Scientist: The target is a YezG family immunity protein from Vibrionaceae.

Target sequence: MFESDIDIYEHIGQAMFNVLPDNGWDSAYFVFKMLTVDYSAVSEQFFIKDNQRVDFNVDEYEYSETFEAFHELYHLMQRDDSDVPWNKARFELEPNGNFDIQFRYDKDFAWLKSLNLKKKKDNDLYESIDIDVIDLIKSWDGLPEDFDRYWLK

Starting minibinder: MRAVVPTPVLSLLTLSSPTRSESPSGSEIRLTGSFSIELVEEEVDEEEYEEIEERRERLRGRGRRRR

All structures and binding outcomes here are computed predictions, with no experiment behind them.

The first round is E28M/R64K. Binder Glu28 forms a salt bridge with target Arg104, while binder Arg64 only grazes target Val54. Is the variant expected to keep, gain or lose binding?

Colleague: It is likely to lose binding, and the complex can no longer be modelled reliably. Methionine cannot replace the charge pair, which is a plausible cause, though the substitutions are not separated.

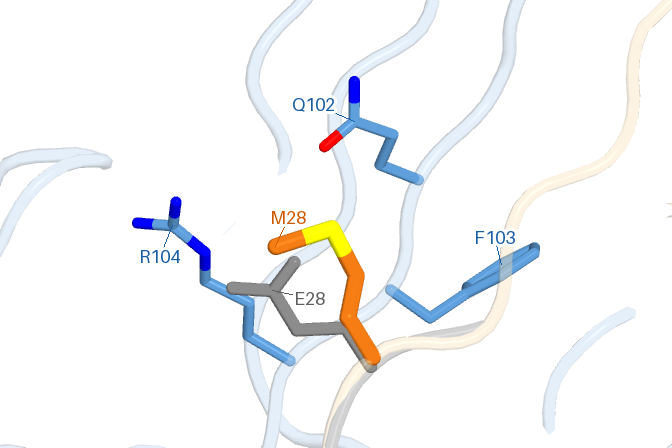
E28M near target Gln102, Phe103 and Arg104, with the old side chain gray, the new one orange and target residues blue. Here and below, any dashes link polar atoms that lie close in one sampled model; the discussion ignores those that don't recur across predictions.

Scientist: Next is L15T/L31I. Binder Leu15 rests against target Ile6, Tyr9, Glu10 and Phe99, with a backbone hydrogen bond to Glu10. Binder Leu31 touches target Tyr9 and pairs backbones with Ile101. Good or bad for predicted binding?

Colleague: Neither, so the starting design remains the current lead. Ile31 keeps leucine's contacts, while Thr15 has no lasting ones. The binder's first strand slides, with Leu10 and Leu12 taking over from Ser11 and Leu13 along the target's helix, which may compensate.

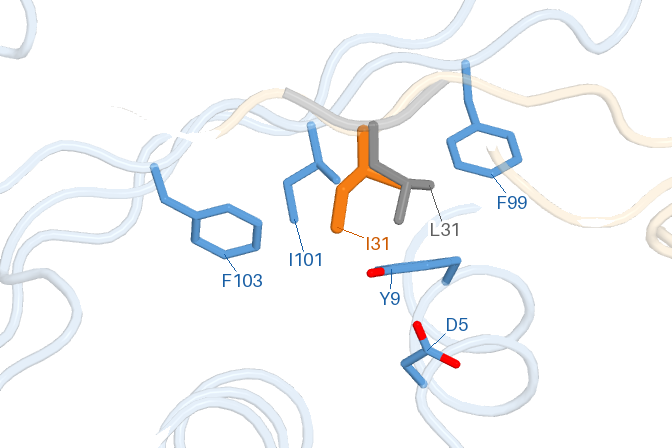
L31I beside target Tyr9, Ile101 and Phe103.

Scientist: In S34Y/G63R, binder Ser34 starts out hydrogen-bonded to target Asn98, and binder Gly63 just brushes target Val54 and Asp55. Which is predicted to bind more strongly, the variant or the current lead?

Colleague: The current lead. The variant has no dependable placement. Tyrosine may be too long to reproduce serine's hydrogen bond, but the arginine could also be responsible.

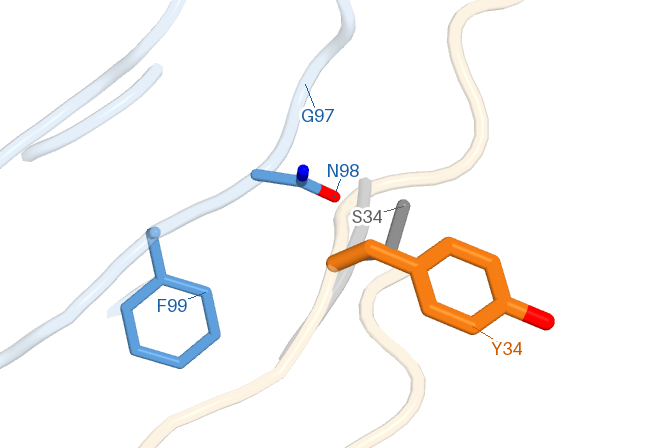
S34Y beside target Gly97, Asn98 and Phe99.

Scientist: Now G33I/L59N. Binder Gly33 pairs backbones with target Phe99. Binder Leu59, in the helix, lies against target Val19 and the loop from Asn57 to Glu60, with a backbone bond to Asn57. What is expected of binding?

Colleague: A large loss, with no trustworthy model of the complex. Isoleucine may crowd the paired strands where glycine needs no room, and asparagine gives up leucine's nonpolar surface. Either could matter.

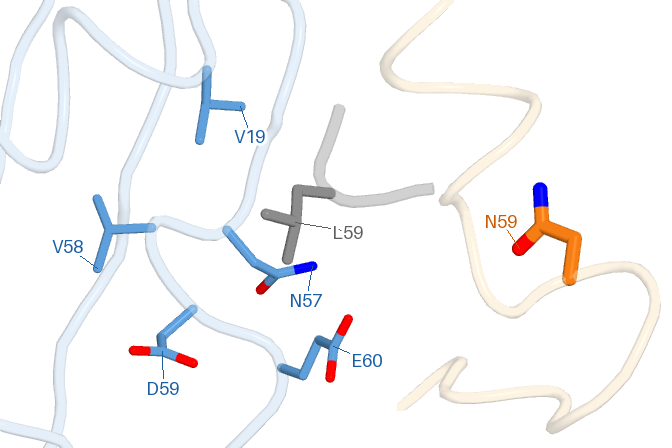
L59N overlaid on the earlier pose, near target Val19 and Asn57 to Glu60.

Scientist: V5L/P6S changes binder Val5 and Pro6, first-strand residues with no lasting hold on the target. Is that good or bad in the predictions?

Colleague: Bad. The binder's position becomes uncertain, and the contacts don't explain why. Losing proline's rigidity is one possibility.

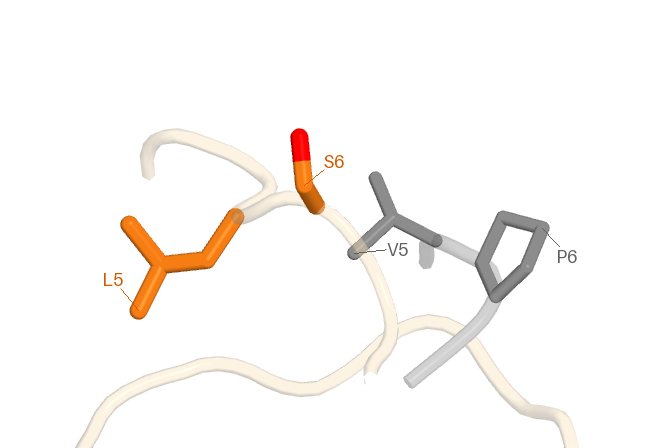
V5L/P6S overlaid on the earlier pose, with no target residue close enough to draw.

Scientist: S34D/L59E returns to the binder serine that bonds to target Asn98 and the leucine against target Val19 and the Asn57 loop. How does it rank against the current lead?

Colleague: The current lead is predicted to bind more strongly, and the variant finds no convincing fit. Glutamate would bring a negative charge close to target Asp59 and Glu60, so repulsion is plausible, although the aspartate may contribute.

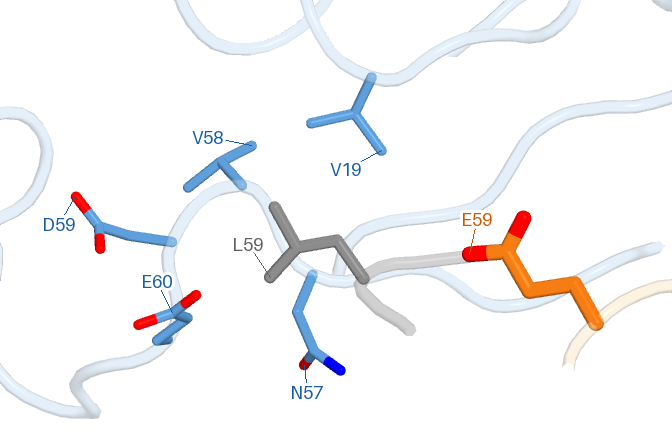
L59E overlaid on the earlier pose, near target Val19, Asp59 and Glu60.

Scientist: Then R30M/R60E. Binder Arg30 forms a salt bridge with target Asp100 and touches Gln102. Binder Arg60 lies against target Val19 and Pro21, hydrogen-bonding to the Val19 backbone. Should we expect binding to hold, rise or fall?

Colleague: It is likely to fall, and no reliable arrangement emerges. Both positive charges disappear opposite an acidic target, and glutamate cannot donate arginine's hydrogen bond. This round cannot say which loss matters more.

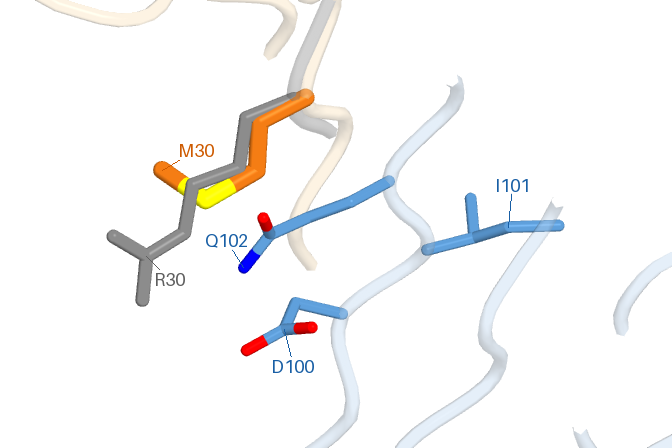
R30M beside target Asp100, Ile101 and Gln102.

Scientist: E28K/G33A alters the binder glutamate paired with target Arg104 and the glycine bonded to the backbone of target Phe99. Good or bad for modelled binding?

Colleague: Very bad, with no credible placement. Lysine would set like charges together, and even alanine's methyl group may crowd position 33. Both large losses so far involve replacing Gly33, which is suggestive, but each includes another substitution.

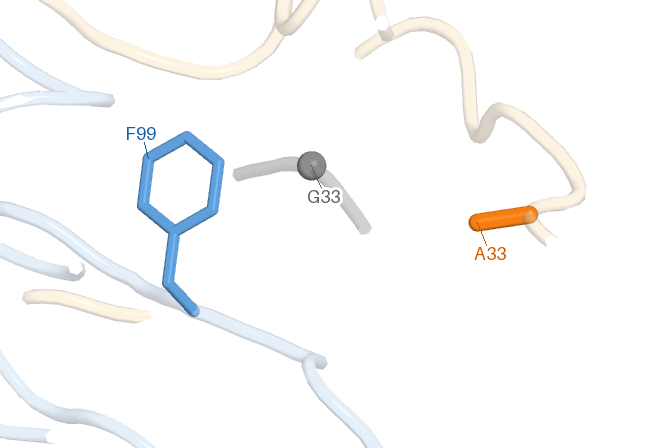
G33A overlaid on the earlier pose, beside target Phe99.

Scientist: In R58N/L59Y, the binder's Arg58 has a salt bridge to target Glu60, and its Leu59 sits against target Val19 and the Asn57 loop. Which design looks stronger?

Colleague: The current lead, by prediction. The variant's position is again unresolved. Asparagine removes the charge pair, and tyrosine may fit leucine's site poorly. Polar, acidic and aromatic replacements of Leu59 all accompany losses, though never alone.

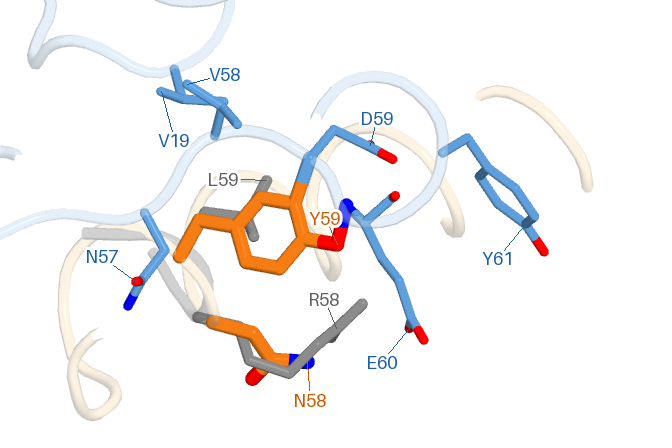
R58N/L59Y near target Val19 and Asn57 to Tyr61.

Scientist: L15G removes the binder side chain that touches target Ile6, Tyr9, Glu10 and Phe99. Is the variant expected to keep, gain or lose binding?

Colleague: It is likely to keep it, and the current lead stays. Gly15 makes no persistent contact, but the strand slides again. Binder Pro8 now meets target Gln14 and Phe17, and binder Leu10 covers target Gly13. The strand apparently has several comparable ways to lie along this helix.

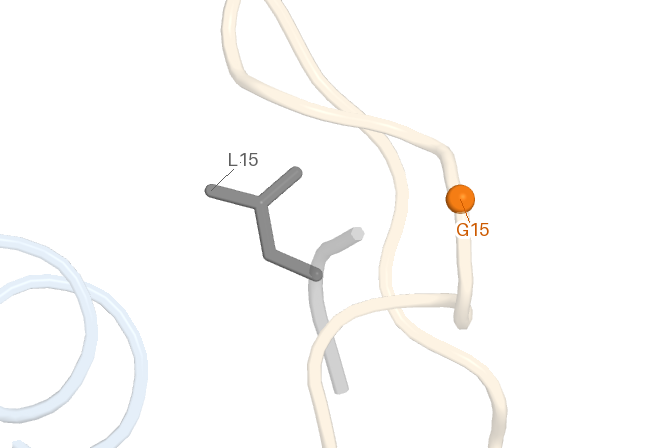
L15G with the old binder overlaid on the new pose and no target residue close enough to draw.

Scientist: P8Y is next. In the current lead, binder Pro8 makes no regular contact with the target. Do the predictions call that good or bad?

Colleague: Very good, and this variant becomes the current lead. Tyr8 lies against target Phe17 and makes a backbone hydrogen bond to Gln14, taking over from binder Ser11. Binder Leu10 replaces Leu13 over target Gly13 and also bonds to Gln14. An aromatic ring suits Phe17, and tyrosine has the backbone NH that proline lacks, so it probably anchors the strand in a more favorable alignment.

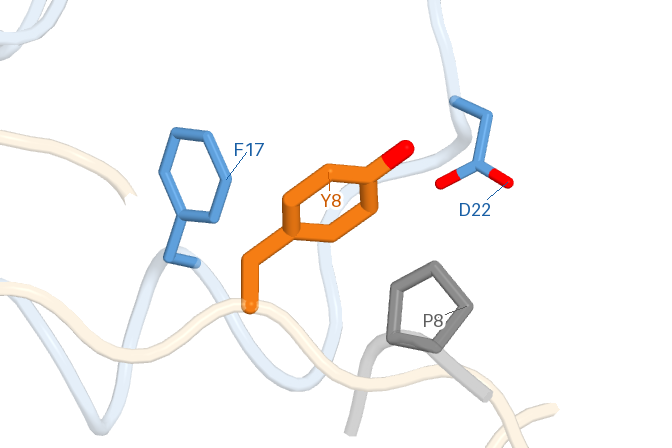
P8Y near target Phe17 and Asp22, with the old binder overlaid on the new pose.

Scientist: On that new lead comes L15E. Binder Leu15 now touches target Tyr9 and Phe99. How does the variant compare?

Colleague: The current lead is predicted to bind far more strongly. Glu15 has no stable contact, and binder Pro18 moves onto Tyr9 and Phe99. Farther along, binder Ser23 loses its hydrogen bond to target Glu145, and binder Pro24 and Ser25 lose theirs to target Lys107. A charge probably suits this aromatic patch poorly. Threonine and glycine are tolerated in the starting design, but they are uncharged, and that strand may be freer to slide.

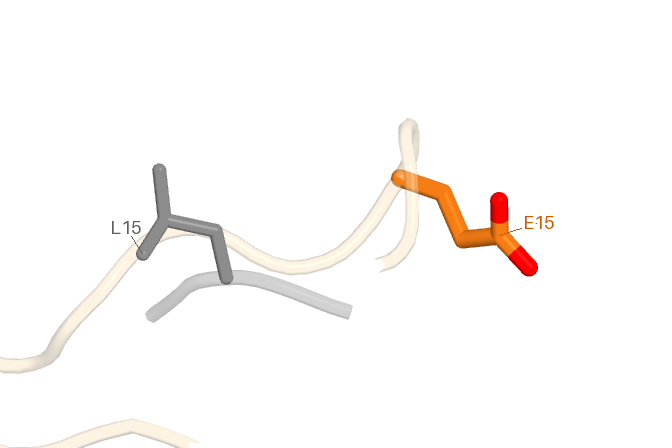
L15E with the old binder overlaid on the new pose and no target residue close enough to draw.

Scientist: R30Y replaces the binder arginine that bridges to target Asp100 and touches Gln102. What is binding expected to do?

Colleague: It is likely to hold, so the current lead stays. Tyr30 hydrogen-bonds to Asp100 and still touches Gln102, so the positive charge seems dispensable. The earlier R30M/R60E loss may reflect methionine's lack of such a bond, or the change at position 60.

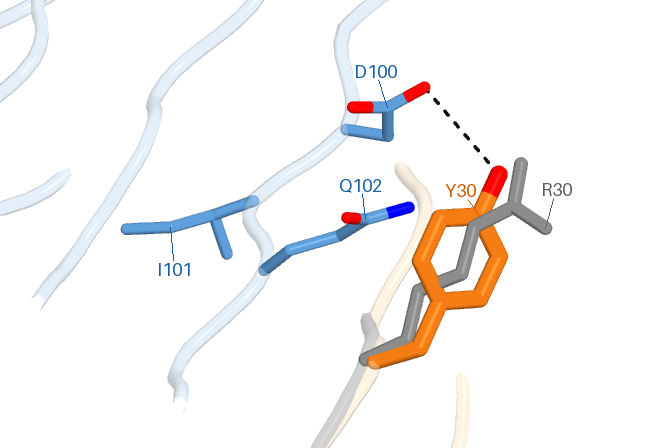
R30Y beside target Asp100, Ile101 and Gln102.

Scientist: Now Y8P/S27N. Binder Tyr8 contacts target Phe17 and Gln14, and binder Ser27 pairs backbones with target Tyr105. Good or bad for predicted binding?

Colleague: Very bad. Asn27 keeps the backbone pairing, but Pro8 loses contact and the binder shifts, with Ser11 and Leu13 back in their starting roles. Since P8Y alone gives a large predicted gain, its reversal is the likely cause.

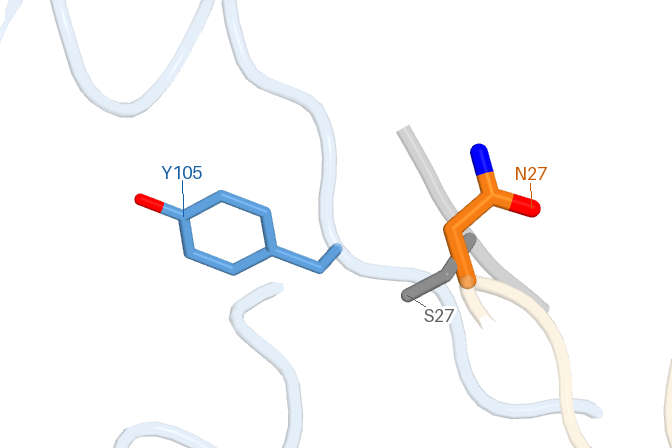
S27N beside target Tyr105.

Scientist: V5L/S17T changes binder Val5 in the first strand and Ser17 in a loop, neither in sustained contact with the target. Which ranks higher, this variant or the current lead?

Colleague: The variant is predicted to bind more strongly and becomes the current lead. Neither new residue settles against the target, so contacts don't explain the gain, and neither can take sole credit. V5L also appears in an earlier loss, with a different partner and parent design.

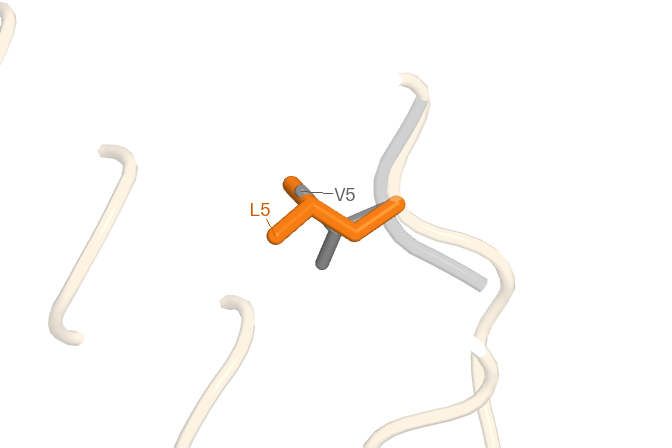
V5L, with no target residue close enough to draw.

Scientist: L31A shortens binder Leu31, which touches target Ile101 and Phe103 and pairs backbones with Ile101. Is it expected to keep, gain or lose binding?

Colleague: It is likely to keep it, leaving the current lead in place. Ala31 gives up the side-chain contacts but retains the backbone bond. Isoleucine is tolerated too, so strand pairing probably matters more here than side-chain size.

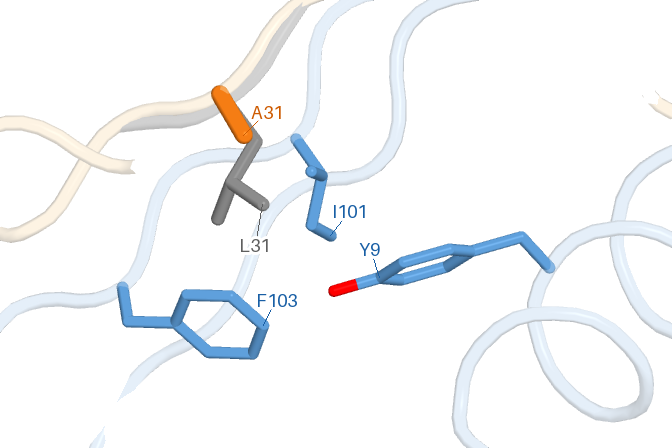
L31A near target Tyr9, Ile101 and Phe103.

Scientist: Which design is best overall?

Colleague: The one carrying V5L/P8Y/S17T, which has a confidently modelled interface and is predicted to bind far better than the start.

Final sequence: MRAVLPTYVLSLLTLSTPTRSESPSGSEIRLTGSFSIELVEEEVDEEEYEEIEERRERLRGRGRRRR

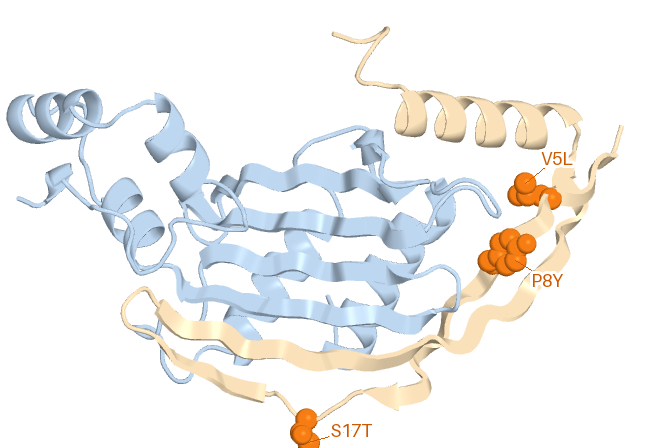
The whole final complex, with the target pale blue, the binder pale orange and side chains that differ from the start as orange spheres.

Scientist: What does this target want from a binder?

Colleague: The predictions favor a binder strand that pairs backbones with the target's edge from Gly97 to Tyr105, with further bonds to Lys107 and Glu145. Along that strand, they favor an acid at binder position 28 for target Arg104, glycine at 33 and serine at 34, although the evidence comes from paired substitutions. Position 30 accepts arginine or tyrosine, both able to bond to target Asp100, and position 31 accepts smaller or similar nonpolar residues. Binder Phe35 and Ile37 cover hydrophobic target surface but are never varied.

Along the target's helix, the clearest preference is for tyrosine at binder position 8 against target Phe17, followed by leucines at 10, 12 and 15. In the binder's helix, the predictions favor keeping Leu59, with arginines at 55 and 58 facing target Asp59 and Glu60, and Arg60 reaching target Val19.

They disfavor proline at binder position 8 and an acid at 15. Less certainly, they argue against adding a side chain at 33, removing the acid at 28, or placing acids where the binder's helix meets the target.